# Side-chain substitutions in a minibinder against a bacterial glyoxalase

The target was a glyoxalase from Pseudomonadota, possibly a single domain of it: MEIKRIDHYSIRTLDVEASRKFYTDVIGLTVGPRPEFKFPGLWLYNGKPPADLEHSNGNYGIVHVMGIDPNDPQGLVDTVGYVDPETLQAGTGSLDHIALSVTGRESMVERCGRAGLKYFERSVPTLGLHQMFLKDPNGVMIELNFPASEAPKERSAATTEAFR

The starting design was an 86-residue minibinder: GPSYFKKNGIDEMIFAAGGASLRIAMDDDGRLSVSLNAADRSMDAAMEFVESLFETYPELLELLENLGMTKDEIREKVREAVEASQ

A model of the two together, with the target as the first chain:
Amino acid sequence: MEIKRIDHYSIRTLDVEASRKFYTDVIGLTVGPRPEFKFPGLWLYNGKPPADLEHSNGNYGIVHVMGIDPNDPQGLVDTVGYVDPETLQAGTGSLDHIALSVTGRESMVERCGRAGLKYFERSVPTLGLHQMFLKDPNGVMIELNFPASEAPKERSAATTEAFR
Amino acid sequence: GPSYFKKNGIDEMIFAAGGASLRIAMDDDGRLSVSLNAADRSMDAAMEFVESLFETYPELLELLENLGMTKDEIREKVREAVEASQ
Repeated sequence: MEIKRIDHYSIRTLDVEASRKFYTDVIGLTVGPRPEFKFPGLWLYNGKPPADLEHSNGNYGIVHVMGIDPNDPQGLVDTVGYVDPETLQAGTGSLDHIALSVTGRESMVERCGRAGLKYFERSVPTLGLHQMFLKDPNGVMIELNFPASEAPKERSAATTEAFR
Repeated sequence: GPSYFKKNGIDEMIFAAGGASLRIAMDDDGRLSVSLNAADRSMDAAMEFVESLFETYPELLELLENLGMTKDEIREKVREAVEASQ
């Protein structure tokens, strides 16, 4: 047995459109083909999605959005089977974050600014990384790992030194 | 302690909200610096922003503890930065 890659992750949401906007407008994924499930949702692809599922060639997107219909949650509950319907969006349990290897920090900062999002960053040059952390609309922590070369050069309107 | 950044291979952390950001970084000489990037650099707006970061980011509070810095020291450094920019 050999693991090739993480195929995708799935998220539950009460607000499919808010999740769609975040993943398309901030993260930069695209909506693409999805099977006809008995619950609302989206499959989100990195780059151009296949024309249809027959031509997916093993590409089924990297984020699957599972919509919770508060007026008819049964189709989703029947699918997930073990989650109390009244707690379907309660936290992420022990899963702390999902990490993506990415480029384009400047455009990400601009997109976060337009969306009014909170985030923090950390430069770890010993790992060759500059990281950004933000939450999706459902409370999922997303770690974006940029090359260290994309770390911001120091520029601020107001700076003081903090000794020791 | 003050060497926390060096020990962990970190040279900066940035905390952002609402188009403003606070940067805590270590330079090549091992000195820590505090930088505020904001469009509204009035003293009241800067202090309100910093207080919001303490409430928003447990990661900032953890960083301060590891650096051996207090919230008051950060408040003072931000005040100094705002005063210097005016």

In the starting complex, the binder's first strand paired with the target strand running from Tyr119 to Ser123. Binder residues Met13, Phe15, Tyr57 and Glu59 gathered around target Phe120, while the binder's third strand and fourth helix met a second target segment, Ala158 to Ala162.

All structures and changes in binding described here were computed, and none was measured. Each candidate was made from, and compared with, the best design so far, termed the incumbent. Substitutions always refer to the binder.

## 1. Glu59Asp

Glu59, in the binder's third helix, rested against target Phe120. Its replacement by aspartate was predicted to be strongly destabilizing for binding. The candidate could not be placed reliably on the target. Since aspartate keeps the charge but is one methylene shorter, reach may have mattered.

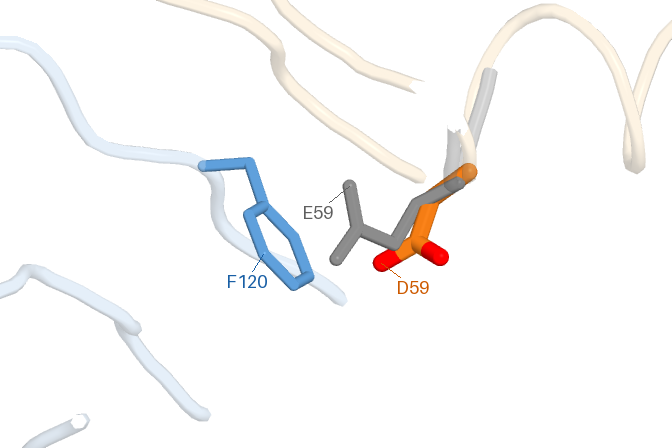
Glu59Asp beside target Phe120, with the old side chain in gray, the new one in orange and the target residue in blue. Dashes in these pictures mark polar contacts in a single prediction; some don't hold up in repeat predictions, and the text doesn't count them.

## 2. Gly9Arg

The binder's loop residue Gly9 only grazed target Ser123 to Thr126. With Gly9Arg, the binder was expected to grip about as well as before, and the incumbent stayed. The arginine found no lasting partner, and binder Asp11 lost its backbone hydrogen bond to target Ser123, apparently at little net cost.

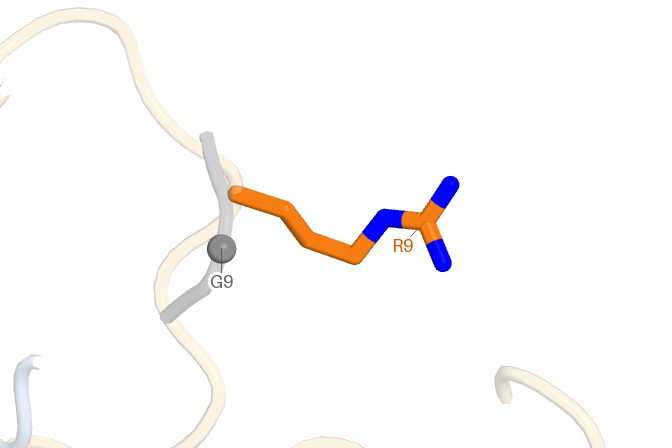
Gly9Arg, with the old binder overlaid on the new pose and no target residue near enough to draw.

## 3. Ile14Phe

Ile14, in the binder's first strand, lay against target Glu121 and shared a backbone hydrogen bond with it. When Ile14Phe was introduced, modelled binding was greatly weakened. No dependable arrangement emerged, so crowding of the paired strands by the larger ring remained a conjecture.

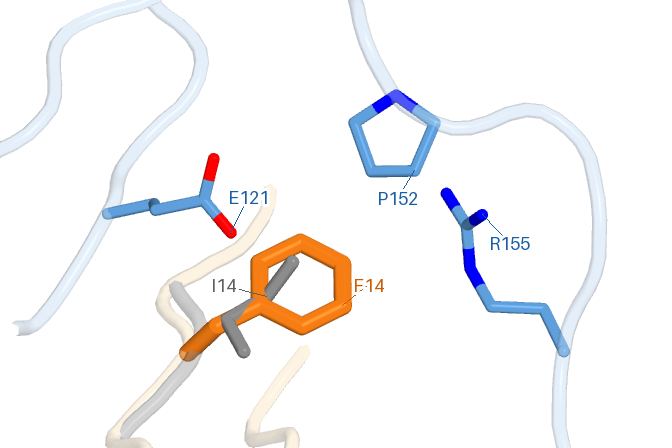
Ile14Phe with target Glu121, Pro152 and Arg155.

## 4. Glu80Arg

Glu80, in the binder's fourth helix, had no persistent contact with the target. Introducing arginine brought a decline in predicted binding. The binder's position became uncertain, and the contacts offered no explanation for the cost of this charge reversal.

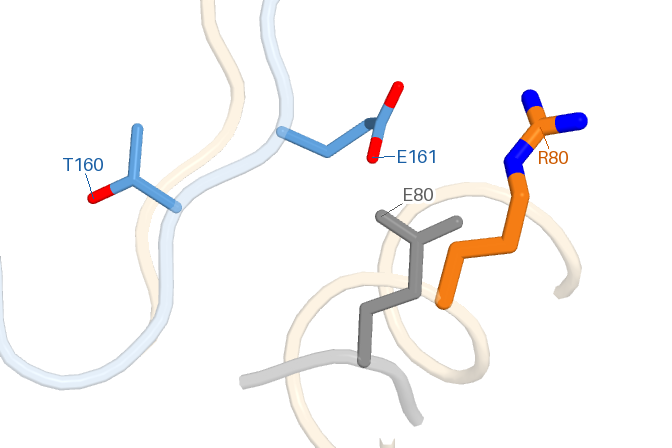
Glu80Arg with target Thr160 and Glu161.

## 5. Gly9Ile

Isoleucine replaced binder Gly9, which skimmed target Ser123 to Thr126. The candidate's affinity was estimated to be lower than the incumbent's, although the new side chain leaned on target Val124. As arginine had been tolerated, the loop probably suffered from isoleucine's branching near the backbone more than from losing glycine.

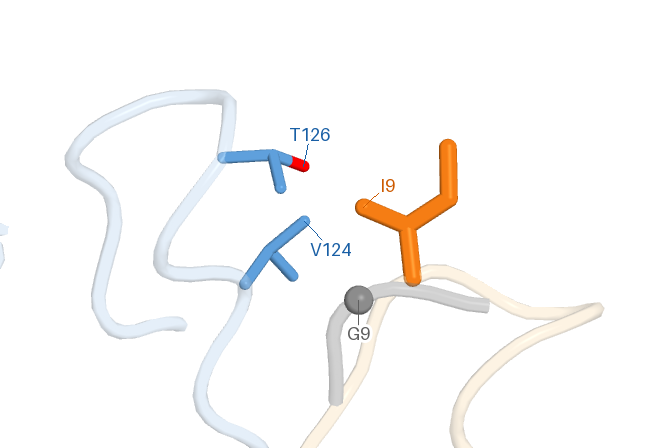
Gly9Ile with target Val124 and Thr126.

## 6. Ala16Ser

Ala16, in the binder's first strand, touched target Tyr119 and was hydrogen-bonded to it backbone to backbone. By prediction, Ala16Ser was a gain for binding, and the candidate became the incumbent. Serine kept both interactions, while binder Ile14 ceased to pack against target Glu121. A small polar residue with a greater strand preference than alanine may have suited the pairing, though no new contact accounted for the gain.

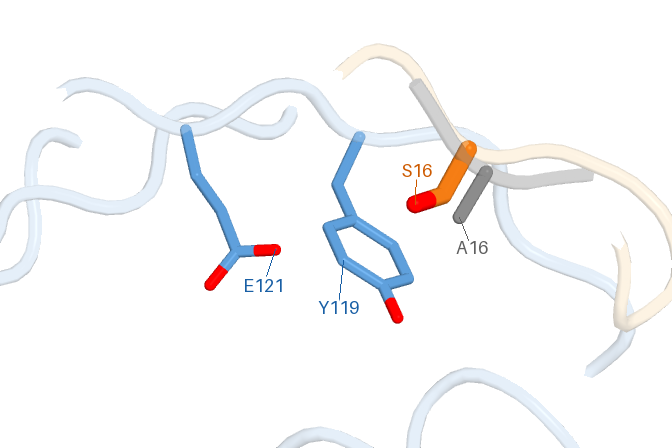
Ala16Ser with target Tyr119 and Glu121.

## 7. Val78Ala

Val78, in the binder's fourth helix, did not consistently touch the target. The computed verdict on Val78Ala was a severe destabilization of binding. Alanine likewise had no target partner, but binder Arg31 now approached the like-charged target Arg164. The smaller side chain may have loosened the binder's own packing and shifted its fit.

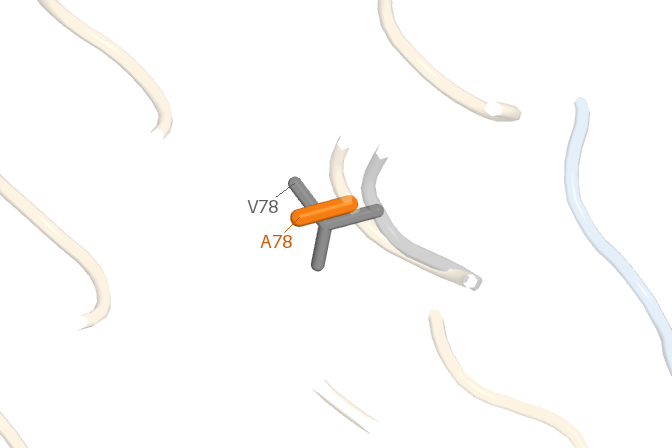
Val78Ala, with the old binder superposed on the new pose and no target residue within drawing range.

## 8. Phe15Leu

Phe15, in the binder's first strand, packed against target Phe120. With Phe15Leu, the binder was predicted to hold the target far less well. No trustworthy complex was obtained. Leucine is also hydrophobic, which suggested that the size or flat face of the ring was important.

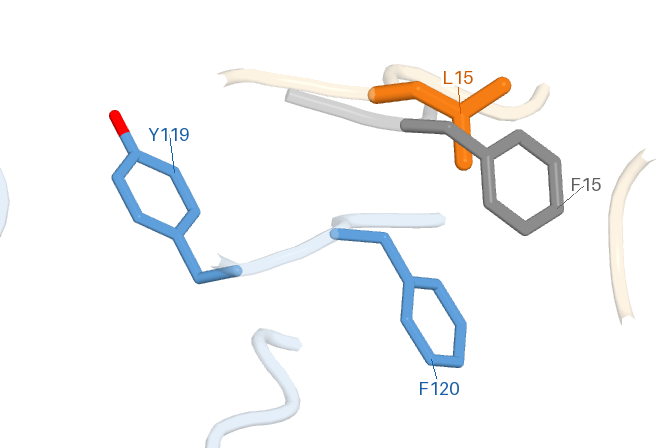
Phe15Leu with target Tyr119 and Phe120.

## 9. Tyr57Glu

Tyr57, in a binder loop, lay across target Lys118, Tyr119 and Phe120 and hydrogen-bonded to the Tyr119 backbone. When glutamate was introduced, predicted binding was essentially unchanged, and the substitution was not retained. Glu57 formed a salt bridge with Lys118, which now touched binder Ala17 instead of Thr56. The charge pair plausibly offset the lost aromatic packing.

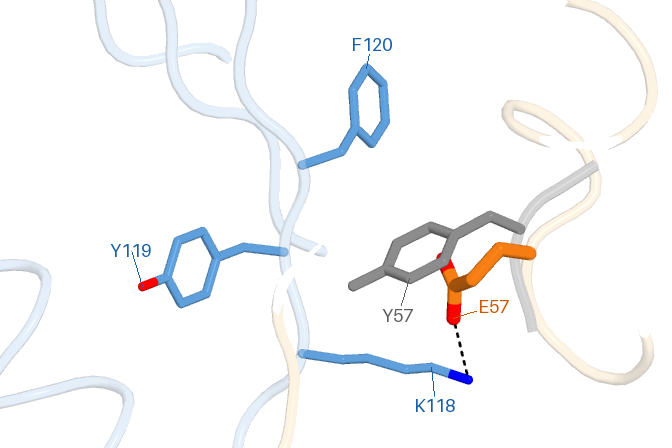
Tyr57Glu with target Lys118, Tyr119 and Phe120.

## 10. Leu36Phe

Leu36, in the binder's third strand, made a backbone hydrogen bond with target Thr160. Introducing phenylalanine produced a fall in modelled binding. The new residue bonded to the backbone of target Ala157 instead, suggesting that the bulkier ring had altered the alignment of the two chains.

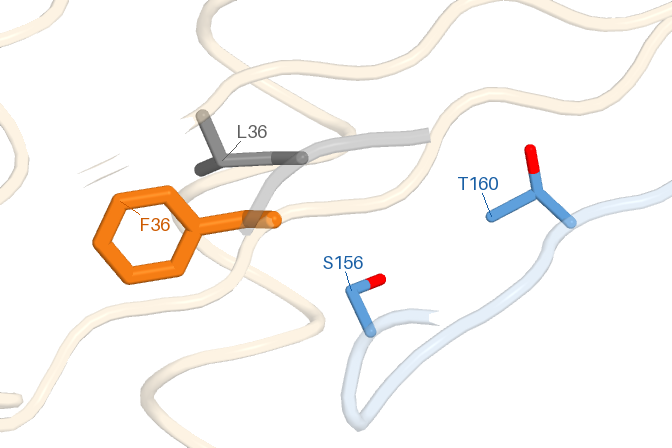
Leu36Phe with target Ser156 and Thr160.

## 11. Leu36Lys

Lysine replaced binder Leu36, the backbone partner of target Thr160. This candidate's affinity was estimated to be far below the incumbent's. Lys36 lost the hydrogen bond and merely brushed target Thr159. Taken with the phenylalanine result, this implied that a moderately sized aliphatic side chain helped to position the strand.

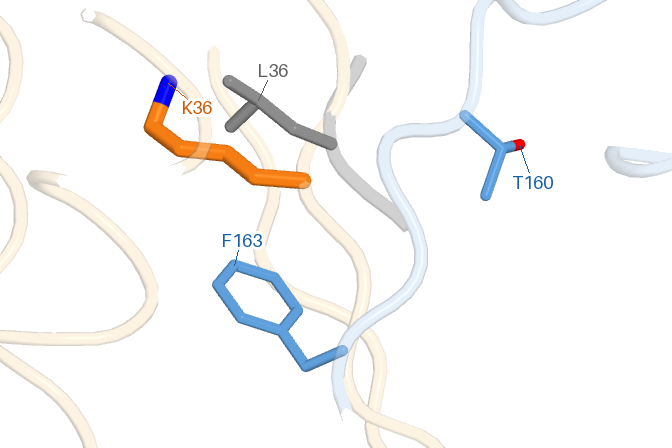
Leu36Lys with target Thr160 and Phe163.

## 12. Asp11Pro

Asp11, in the binder's first strand, touched target Pro125 and shared a backbone hydrogen bond with target Ser123. Asp11Pro amounted to a predicted loss for binding. Proline contacted both residues, but the bond disappeared. Because Gly9Arg had shed that bond without penalty, proline's constrained backbone may have mattered as well as its lack of an amide hydrogen.

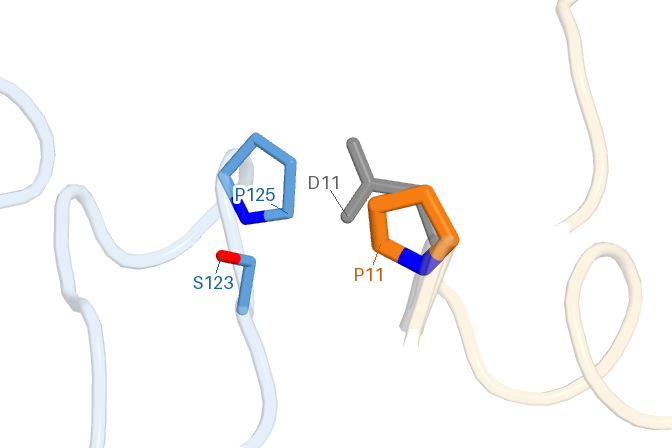
Asp11Pro with target Ser123 and Pro125.

## 13. Glu59Met

Binder Glu59, which abutted target Phe120, was changed to methionine. The substitution was computed to be highly destabilizing for binding. Methionine still reached Phe120, and binder Thr56 gained a hydrogen bond to target Lys118, so the contacts left the loss unexplained. Given the aspartate result, both length and negative charge were probably needed.

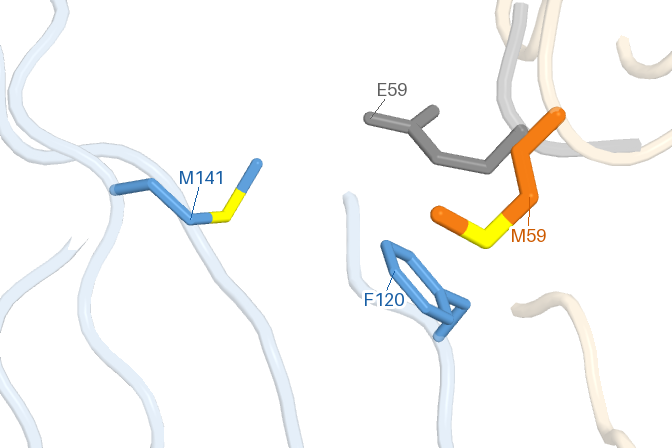
Glu59Met with target Phe120 and Met141.

## 14. Ser35Ala

Ser35, in the binder's third strand, sat against target Glu161. With Ser35Ala, the modelled grip was about the same, and the incumbent stood. Alanine made only glancing contact with target Ser156 and Ala158. New packing of binder Ile14 on target Glu121, and of binder Lys77 on target Thr160, may have compensated.

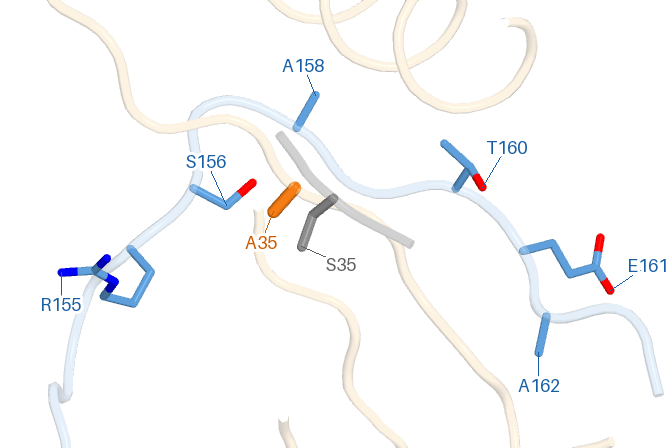
Ser35Ala with nearby target residues, including Ser156, Ala158 and Glu161.

## 15. Tyr57Phe

Binder Tyr57 covered target Lys118, Tyr119 and Phe120, with a hydrogen bond to the Tyr119 backbone. When Tyr57Phe was introduced, predicted binding improved, and this candidate, which also carried Ser16, became the incumbent. Phenylalanine gave up the bond but kept the packing, and binder Ala17 gained contact with Lys118. The ring may have settled better without a hydroxyl, which is costly to remove from water.

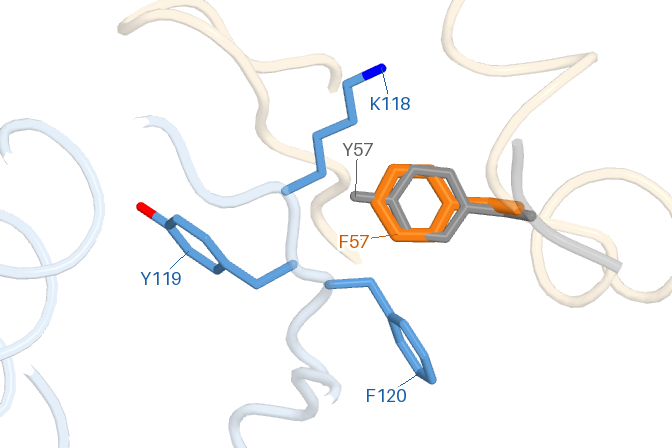
Tyr57Phe with target Lys118, Tyr119 and Phe120.

## 16. Phe15Leu

In the new incumbent, binder Phe15 still met target Phe120. Introducing leucine into this background gave a steep decline in computed binding. Leucine did touch Phe120, but binder Glu59 no longer did, and binder Glu12 lost packing and a hydrogen bond with target Ser123. New contacts, including binder Phe57 with target Leu134, suggested that the interface had slipped without the ring at position 15.

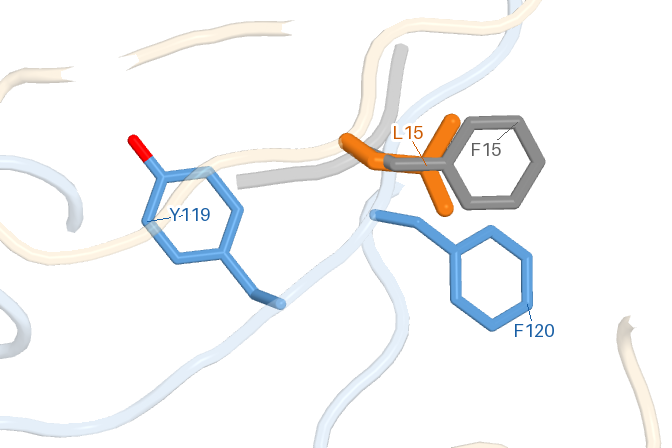
Phe15Leu with target Tyr119 and Phe120.

## 17. Ala81Gly

Ala81, in the binder's fourth helix, rested on target Ala158. The affinity of the Ala81Gly candidate was estimated to be close to that of the incumbent, which was kept. Glycine made no sustained contact, so the methyl group had probably contributed little.

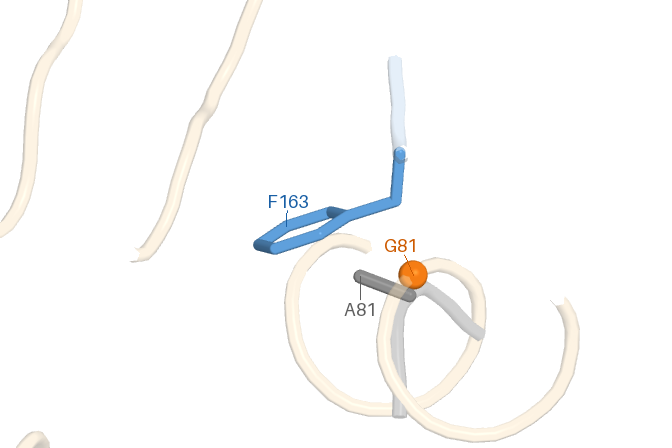
Ala81Gly with target Phe163, the old binder overlaid on the new pose.

## 18. Val34Phe

Val34, in the binder's third strand, formed a backbone hydrogen bond with target Thr160. As modelled, Val34Phe made little difference to binding, and it was not adopted. The bond survived, although binder Met13 lost contact with target Arg122. A contact made through the backbone appeared to leave room for a larger side chain here.

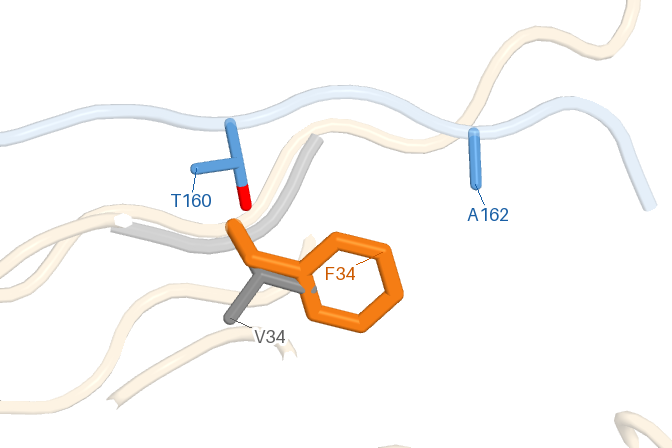
Val34Phe with target Thr160 and Ala162.

## The final design and the preferences of the target

The best design was Ala16Ser + Tyr57Phe, which had a confidently modelled interface and was predicted to bind far better than the starting design: GPSYFKKNGIDEMIFSAGGASLRIAMDDDGRLSVSLNAADRSMDAAMEFVESLFETFPELLELLENLGMTKDEIREKVREAVEASQ

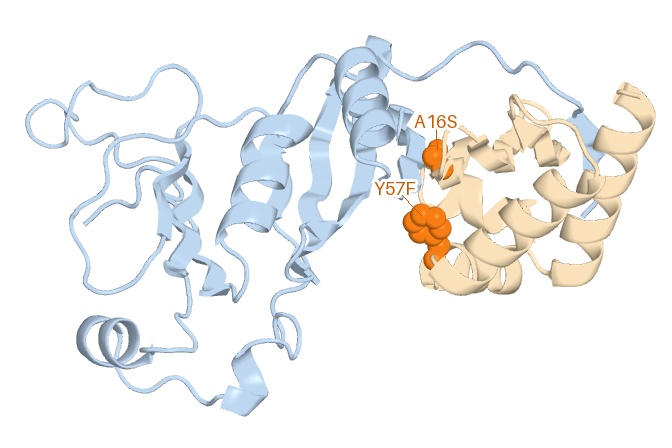
The final complex, with the target in pale blue, the binder in pale orange and the Ala16Ser + Tyr57Phe side chains as orange spheres.

The predictions favored a binder that paired its backbone with two target segments. Binder Asp11, Glu12, Ile14 and Ser16 ran along target Ser123, Glu121 and Tyr119, while binder Leu32, Val34 and Leu36 bonded to target Ala162, Thr160 and Ala158. Within these binder strands, serine was preferred to alanine at position 16, and the aliphatic residues at 14 and 36 outperformed their replacements.

Around target Phe120, which binder Met13 also contacted, the predictions favored an aromatic ring at binder position 15, a ring without a hydroxyl at 57, and the length and charge of glutamate at 59. Positions 34, 35 and 81 each tolerated the one substitution tried.

The predictions argued against isoleucine at binder position 9, proline at 11, phenylalanine at 14 or 36, and lysine at 36. They also disfavored shrinking Val78 or reversing the charge of Glu80, so a binder residue without a steady target contact was not necessarily free to change.